Interviewer: The target is the UPF0223 protein YfdD from Bacilli: MKENYNYPLDLSWSTTEMTEVLSFFNQVEKFYESKVEKEVFLESYNAFKKIVPSKMQEKQLGRDFELSSGYSLYHAVKEVKASGKRFVSADKA

The starting binder is: NSPKEMALRKDLIEILIEMLAGKIAKLKALIESGSKSAKTIADIASTKNDIKMAKEQIAELKAQQ

Co-folded model of the target and the binder:
């Protein structure tokens, strides 16, 4: 079950960019709440990176999202990248 | 459009409406403070711009449905 919390969206983004960022946040939520397919997750992360190419901006968004959701973007990306499995989750395996 | 994309657009509209309500409340508080400091004047201008942008984005998303 998803808790109510704010997504750190930037109003300077286009509506298409906001949708893609939200899609990536939803992949991170799925990683913690169930599981994600590695290829789909990384595709959404790459789309997010095109919108937020600055590592500093990515870290700030990650802090804001973790403060509101409890979910770490960094940990999710790191674990999915390192995994050799098709499906990856925050729960051990 | 896929059901997942339609759901994301609906979620985004709801998120933006909530953000808009927060910006309106912030603007009201800034004006009611009575402060004429440079920071307060800048925050009022910035918050008004955020309200305009959020309204435009909500309208654009609704038009895409």
């Amino acid at each position: 079950m998803k808790e109510n919390y704010n997504y750190p969206l930037d109003l300077s983004w286009s509506t298409t960019e906001m949708t893609e960022v939200l899609s990536f946040f939803n992949q991170v939520e799925k990683f913690y709440e169930s599981k994600v397919e590695k290829e789909v997750f990384l595709e959404s992360y790459n789309a997010f990176k095109k919108i937020v190419p600055s590592k500093m901006q990515e870290k700030q968004l990650g802090r804001d999202f973790e403060l509101s959701s409890g979910y770490s973007l960094y940990h999710a990306v790191k674990e999915v990248k390192a995994s050799g499995k098709r499906f990856v989750s925050a729960d051990k395996a | 459009n896929s059901p997942k994309e339609m759901a994301l657009r609906k979620d985004l509209i709801e998120i933006l409406i909530e953000m808009l309500a927060g910006k309106i409340a912030k603007l009201k508080a800034l004006i009611e403070s009575g402060s004429k400091s440079a920071k307060t004047i800048a925050d009022i201008a910035s918050t008004k711009n955020d309200i305009k942008m959020a309204k435009e984005q909500i309208a654009e998303l609704k038009a895409q449905q």

Designer: All structures and outcomes here are computed, with nothing measured in a lab.

Interviewer: What does L8T+M19V do to the binder?

Designer: In its first helix, L8 rests against target T19, L22 and S23, and M19 against target L11. The mutant badly underperforms the start in silico, with no reliable placement on the target. Both side chains shrink, so lost hydrophobic packing is a plausible cause.

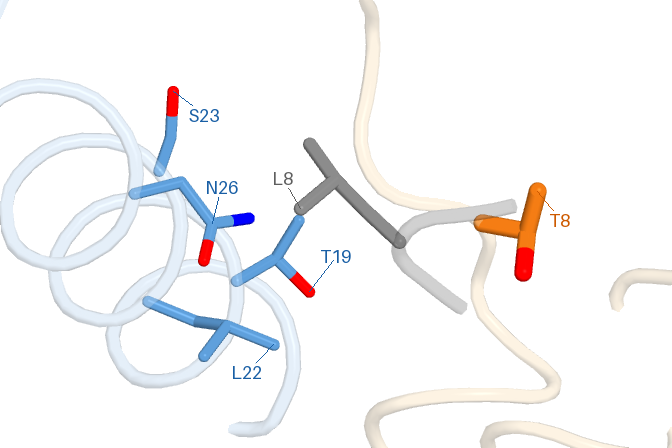
L8T overlaid on the earlier pose, with the old side chain gray, the new one orange, and target T19, L22, S23 and N26 blue. The close-ups each come from a single predicted structure, whose polar contacts are dashed; some don't hold up in repeat predictions, and the text doesn't count them.

Interviewer: And K23T+Q57N?

Designer: Binder K23 grazes target L11. Q57, in the second helix, hydrogen-bonds to the backbone of target L11 and W13 and contacts T15 and M18. Computed binding goes down sharply. No dependable complex emerges to show which mutation is responsible.

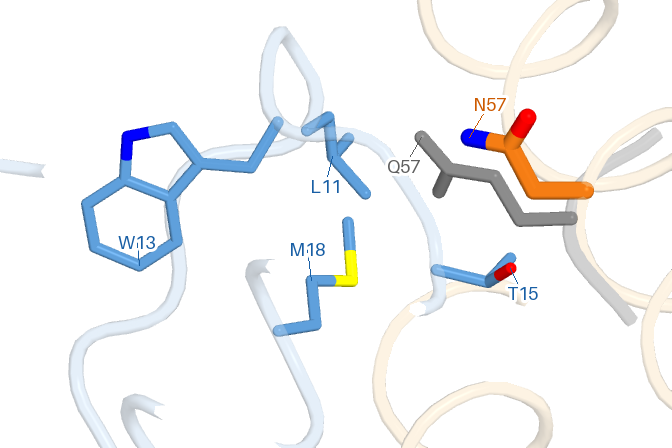
Q57N overlaid near target L11, W13, T15 and M18.

Interviewer: What about I15Y+M53I?

Designer: Binder I15 lies against target Y7 and L22, and M53 against target L11 and S12. This is expected to be a much weaker binder, with uncertain contacts. Tyrosine may be too bulky, or branched isoleucine may fit poorly.

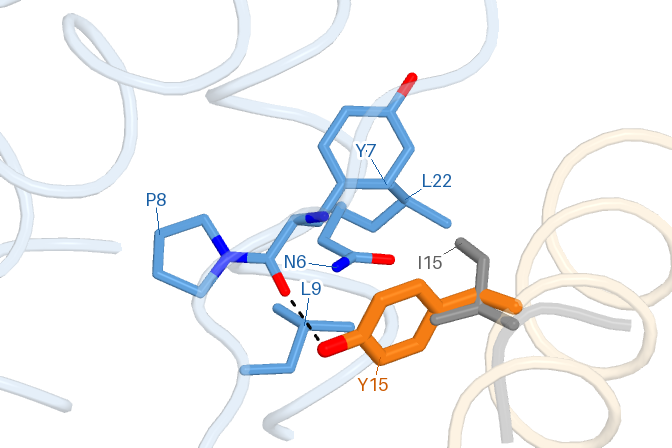
I15Y among target Y7, P8, L9 and L22.

Interviewer: How does D50W+Q64L fare?

Designer: On the binder's second helix, D50 meets target L11, while Q64 only brushes target T15. The pair is predicted to destabilize the complex greatly. Its geometry is unresolved, though tryptophan could crowd target L11.

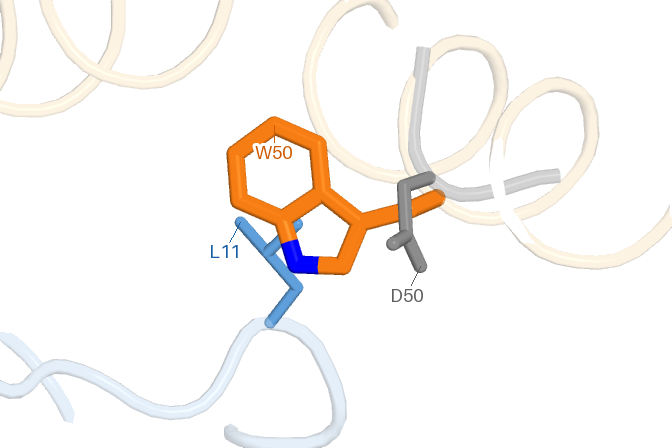
D50W overlaid beside target L11.

Interviewer: And L8I+E60Q?

Designer: Binder L8 covers target T19, L22 and S23, and E60 touches and hydrogen-bonds to target T15. Predicted binding is greatly reduced, leaving no trustworthy contacts. Isoleucine branches closer to the backbone and glutamine lacks glutamate's charge; either could matter.

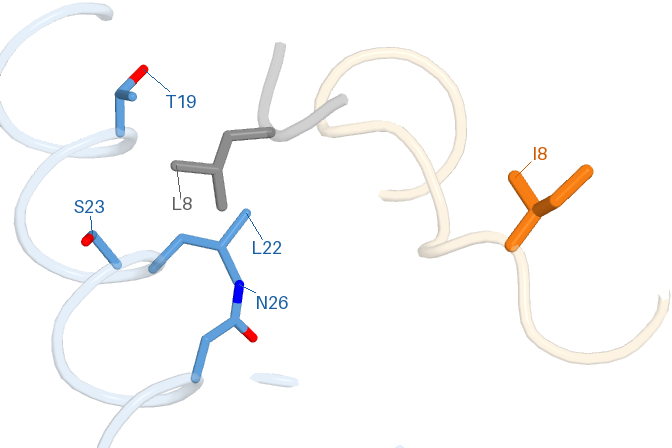
L8I overlaid near target T19, L22 and S23.

Interviewer: What happens with L16W+M53V?

Designer: Binder L16 leans on target M18, and M53 on target L11 and S12. The mutant underperforms by a wide margin in silico and has no clear docking position. Tryptophan's bulk or valine's low helix propensity might explain it.

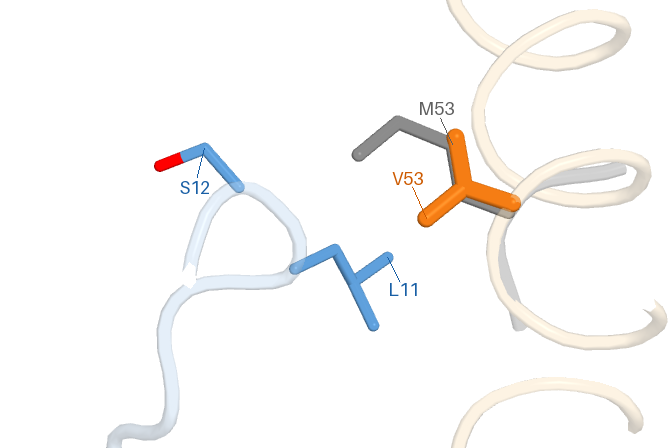
M53V overlaid beside target L11 and S12.

Interviewer: What about D11S alone?

Designer: Binder D11, in the first helix, hardly reaches target L22. Even so, computed binding goes down steeply. There is no reliable model of the complex, and that faint original contact doesn't explain the loss.

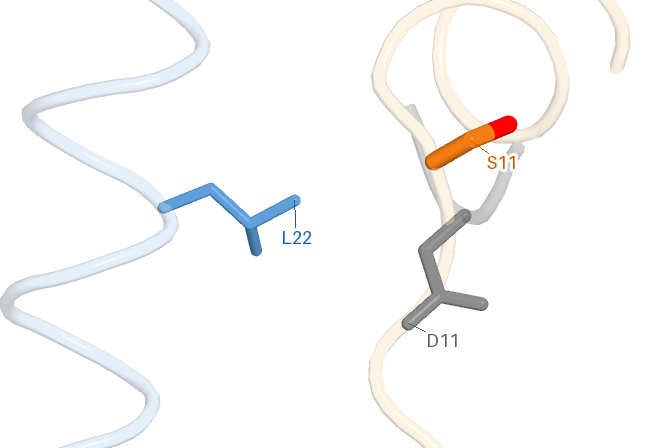
D11S overlaid beside target L22.

Interviewer: And L8H alone?

Designer: This replaces the leucine lying on the target helix at T19, L22 and S23. Predicted binding is severely reduced. The new contacts are uncertain, but a flat, polar ring probably cannot reproduce leucine's packing.

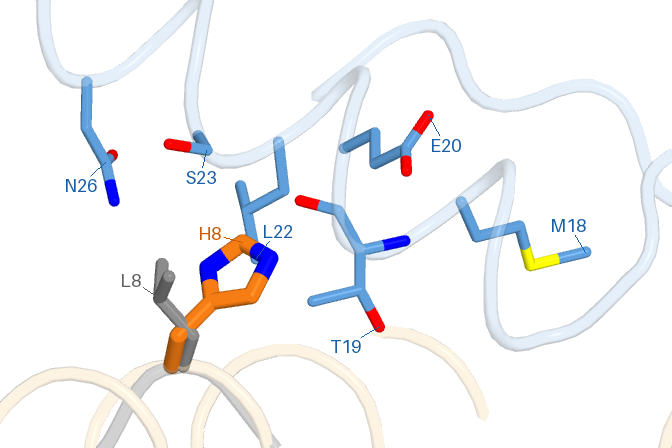
L8H overlaid near target M18, T19, L22 and S23.

Interviewer: What does M53D do?

Designer: It removes the methionine touching target L11 and S12, and is predicted to destabilize the complex severely. No convincing arrangement results. A negative charge beside target L11 may be costly to shield from water.

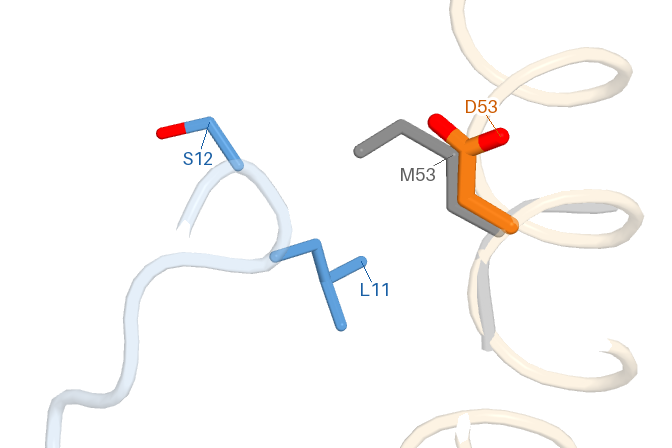
M53D overlaid near target L11 and S12.

Interviewer: How about M19R+Q64L?

Designer: Binder M19 contacts target L11, and Q64 skims target T15. The mutant is expected to be a far weaker binder and cannot be placed with confidence. Arginine's charge may suit that hydrophobic contact poorly, though its effect isn't isolated.

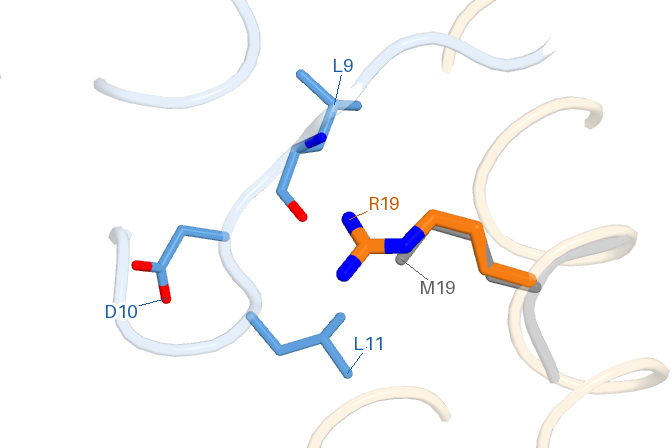
M19R overlaid near target L9, D10 and L11.

Interviewer: And M53N+Q57A?

Designer: Binder M53 touches target L11 and S12. Q57 hydrogen-bonds to the target backbone at L11 and W13 and lies against T15 and M18. This mutant outperforms the start in silico and becomes the running best. Binder N53 keeps contact with target L11, while A57 loses the hydrogen bonds and only grazes target T15 and M18. Those losses don't explain the gain. Perhaps smaller side chains let the helix settle better, but neither mutation can be credited alone.

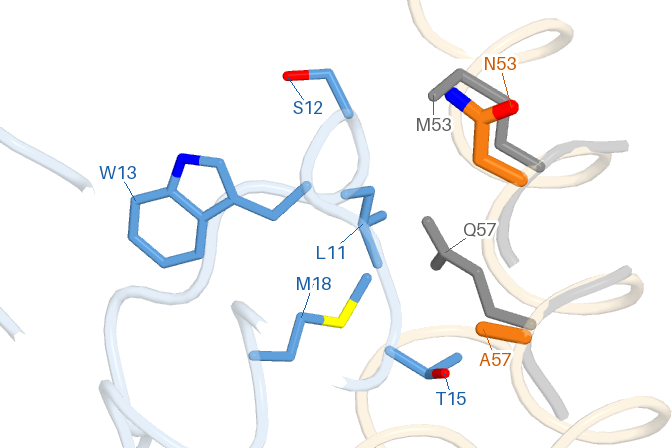
M53N+Q57A with target L11, S12, W13, T15 and M18.

Interviewer: On that background, what does M19I+Q64L do?

Designer: Binder M19 now reaches target L9 and L11, and Q64 has no lasting contact. Computed binding goes up, so both mutations join the running best. Binder I19 touches only target L11, and L64 remains off the interface. Isoleucine might pack more rigidly, or leucine might favor the helix; the two effects aren't separated.

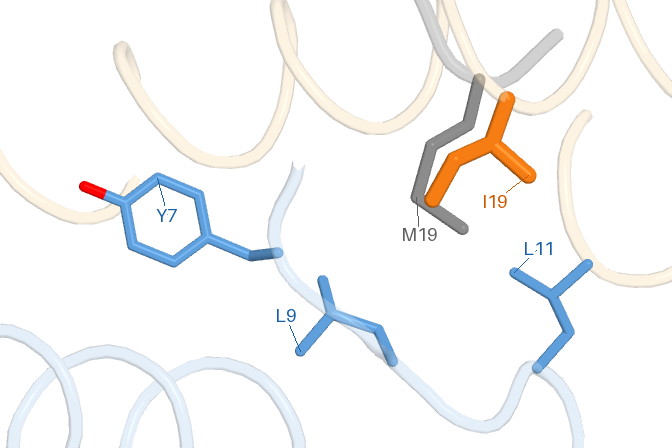
M19I beside target Y7, L9 and L11.

Interviewer: What about L8M?

Designer: Binder L8 still spans target T19, L22 and S23. The mutant heavily underperforms the running best in silico. Methionine keeps target T19 and L22 but loses S23, suggesting that the site needs leucine's shape as well as its hydrophobicity.

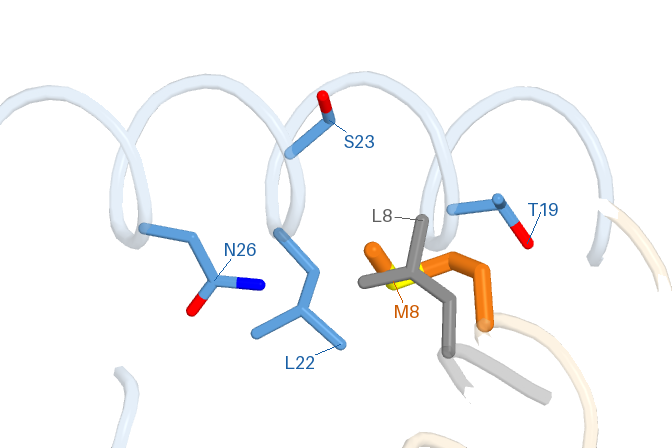
L8M with target T19, L22, S23 and N26.

Interviewer: And L8S+K23L?

Designer: This changes the same leucine, plus the lysine that brushes target L11. Predicted binding is drastically reduced, with no settled binding position. Serine is probably too small and polar to cover target L22, although K23L may contribute.

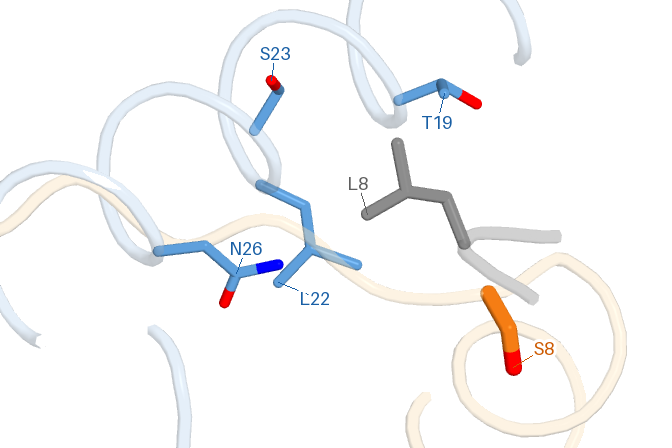
L8S overlaid near target T19, L22 and S23.

Interviewer: How does A57E fare?

Designer: Binder A57 makes only glancing contact with target T15 and M18. The mutation is predicted to destabilize the complex strongly. Glutamate's contacts are unclear, but it may force bulk and charge into a tight space.

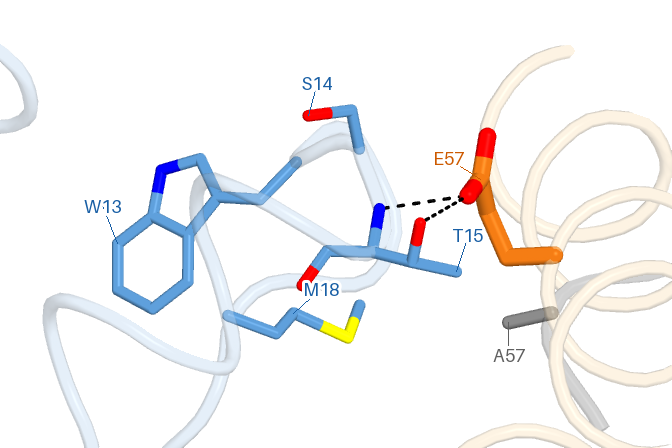
A57E beside target W13, S14, T15 and M18.

Interviewer: What happens with L8H+E60H?

Designer: Binder L8 sits on target T19, L22 and S23, and E60 hydrogen-bonds to target T15. Computed binding goes far down, and no credible complex appears. L8H was damaging alone on the starting binder, so this says little about E60H.

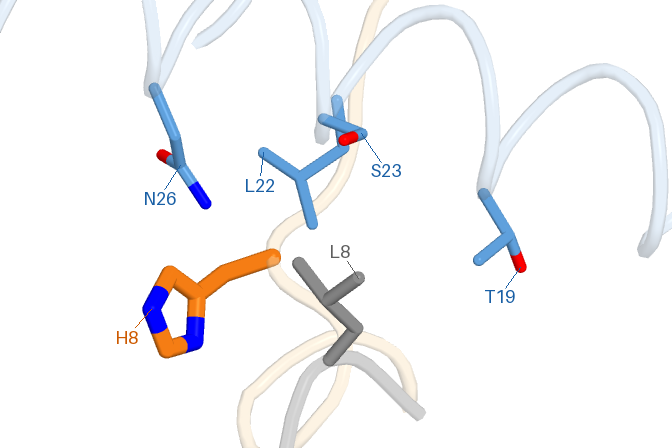
L8H overlaid beside target T19, L22, S23 and N26.

Interviewer: And D11Q?

Designer: Binder D11 still just grazes target L22. Predicted binding is improved, and the mutant becomes the running best. Binder Q11 hydrogen-bonds to target Y7 and N26 and nestles against L22. Since serine also removed the charge and fared poorly on the starting binder, glutamine's reach and amide group are the likelier explanation.

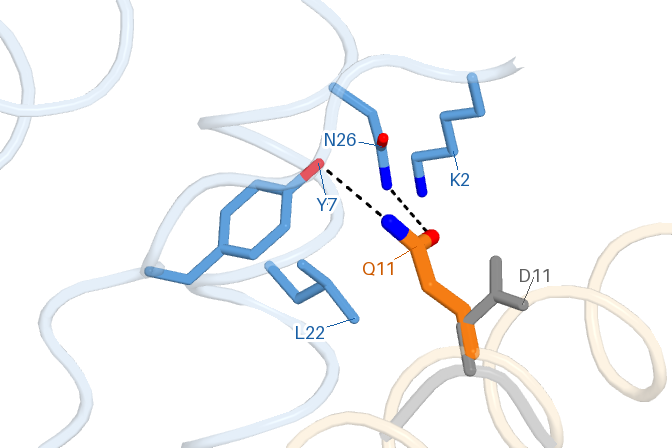
D11Q with target Y7, L22 and N26.

Interviewer: From there, what about L8S+I19M?

Designer: Binder L8 contacts target T19, L22 and S23, and I19 contacts target L11. This is expected to be a much weaker binder, with no dependable interface. Methionine at binder position 19 was compatible with earlier complexes, so losing the leucine is the likelier cause.

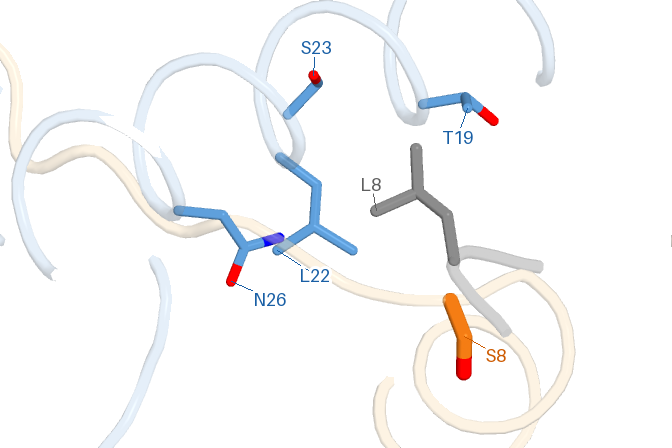
L8S overlaid beside target T19, L22, S23 and N26.

Interviewer: Which variant ranks highest overall?

Designer: The one carrying D11Q+M19I+M53N+Q57A+Q64L, which far outperforms the start in silico and has a confidently predicted interface: NSPKEMALRKQLIEILIEILAGKIAKLKALIESGSKSAKTIADIASTKNDIKNAKEAIAELKALQ

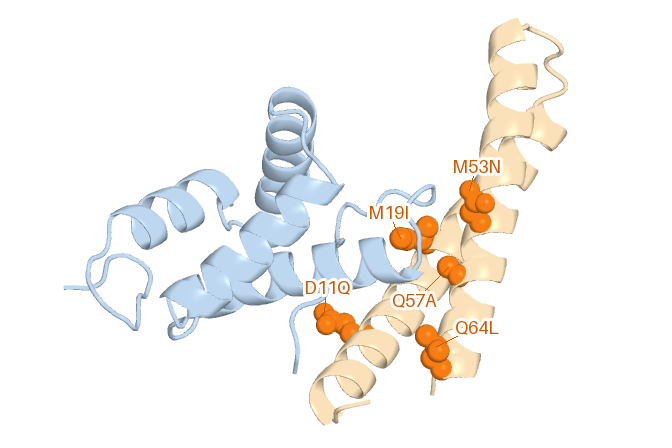
The whole final complex, target pale blue and binder pale orange, with side chains that differ from the start as orange spheres.

Interviewer: What does this target want from a binder?

Designer: The predictions favor an aliphatic face on the binder's first helix. L8 covers target T19, L22 and S23, and even methionine is a poor substitute. Binder L12, I15 and L16 extend that surface over target Y7, M18, T19 and L22. Target L11, in a loop, is surrounded by binder I19, D50, N53 and A54.

They also favor polar side chains long enough to form hydrogen bonds: binder Q11 to target Y7 and N26, and binder E60 to target T15, which binder L61 also touches. Alanine at binder position 57 is favored together with neutral asparagine at 53.

On the binder, they argue against replacing L8, putting serine at 11, or placing aspartate at 53 or glutamate at 57. Large aromatics at 15, 16 and 50 also look unfavorable, though that evidence comes only from paired mutations.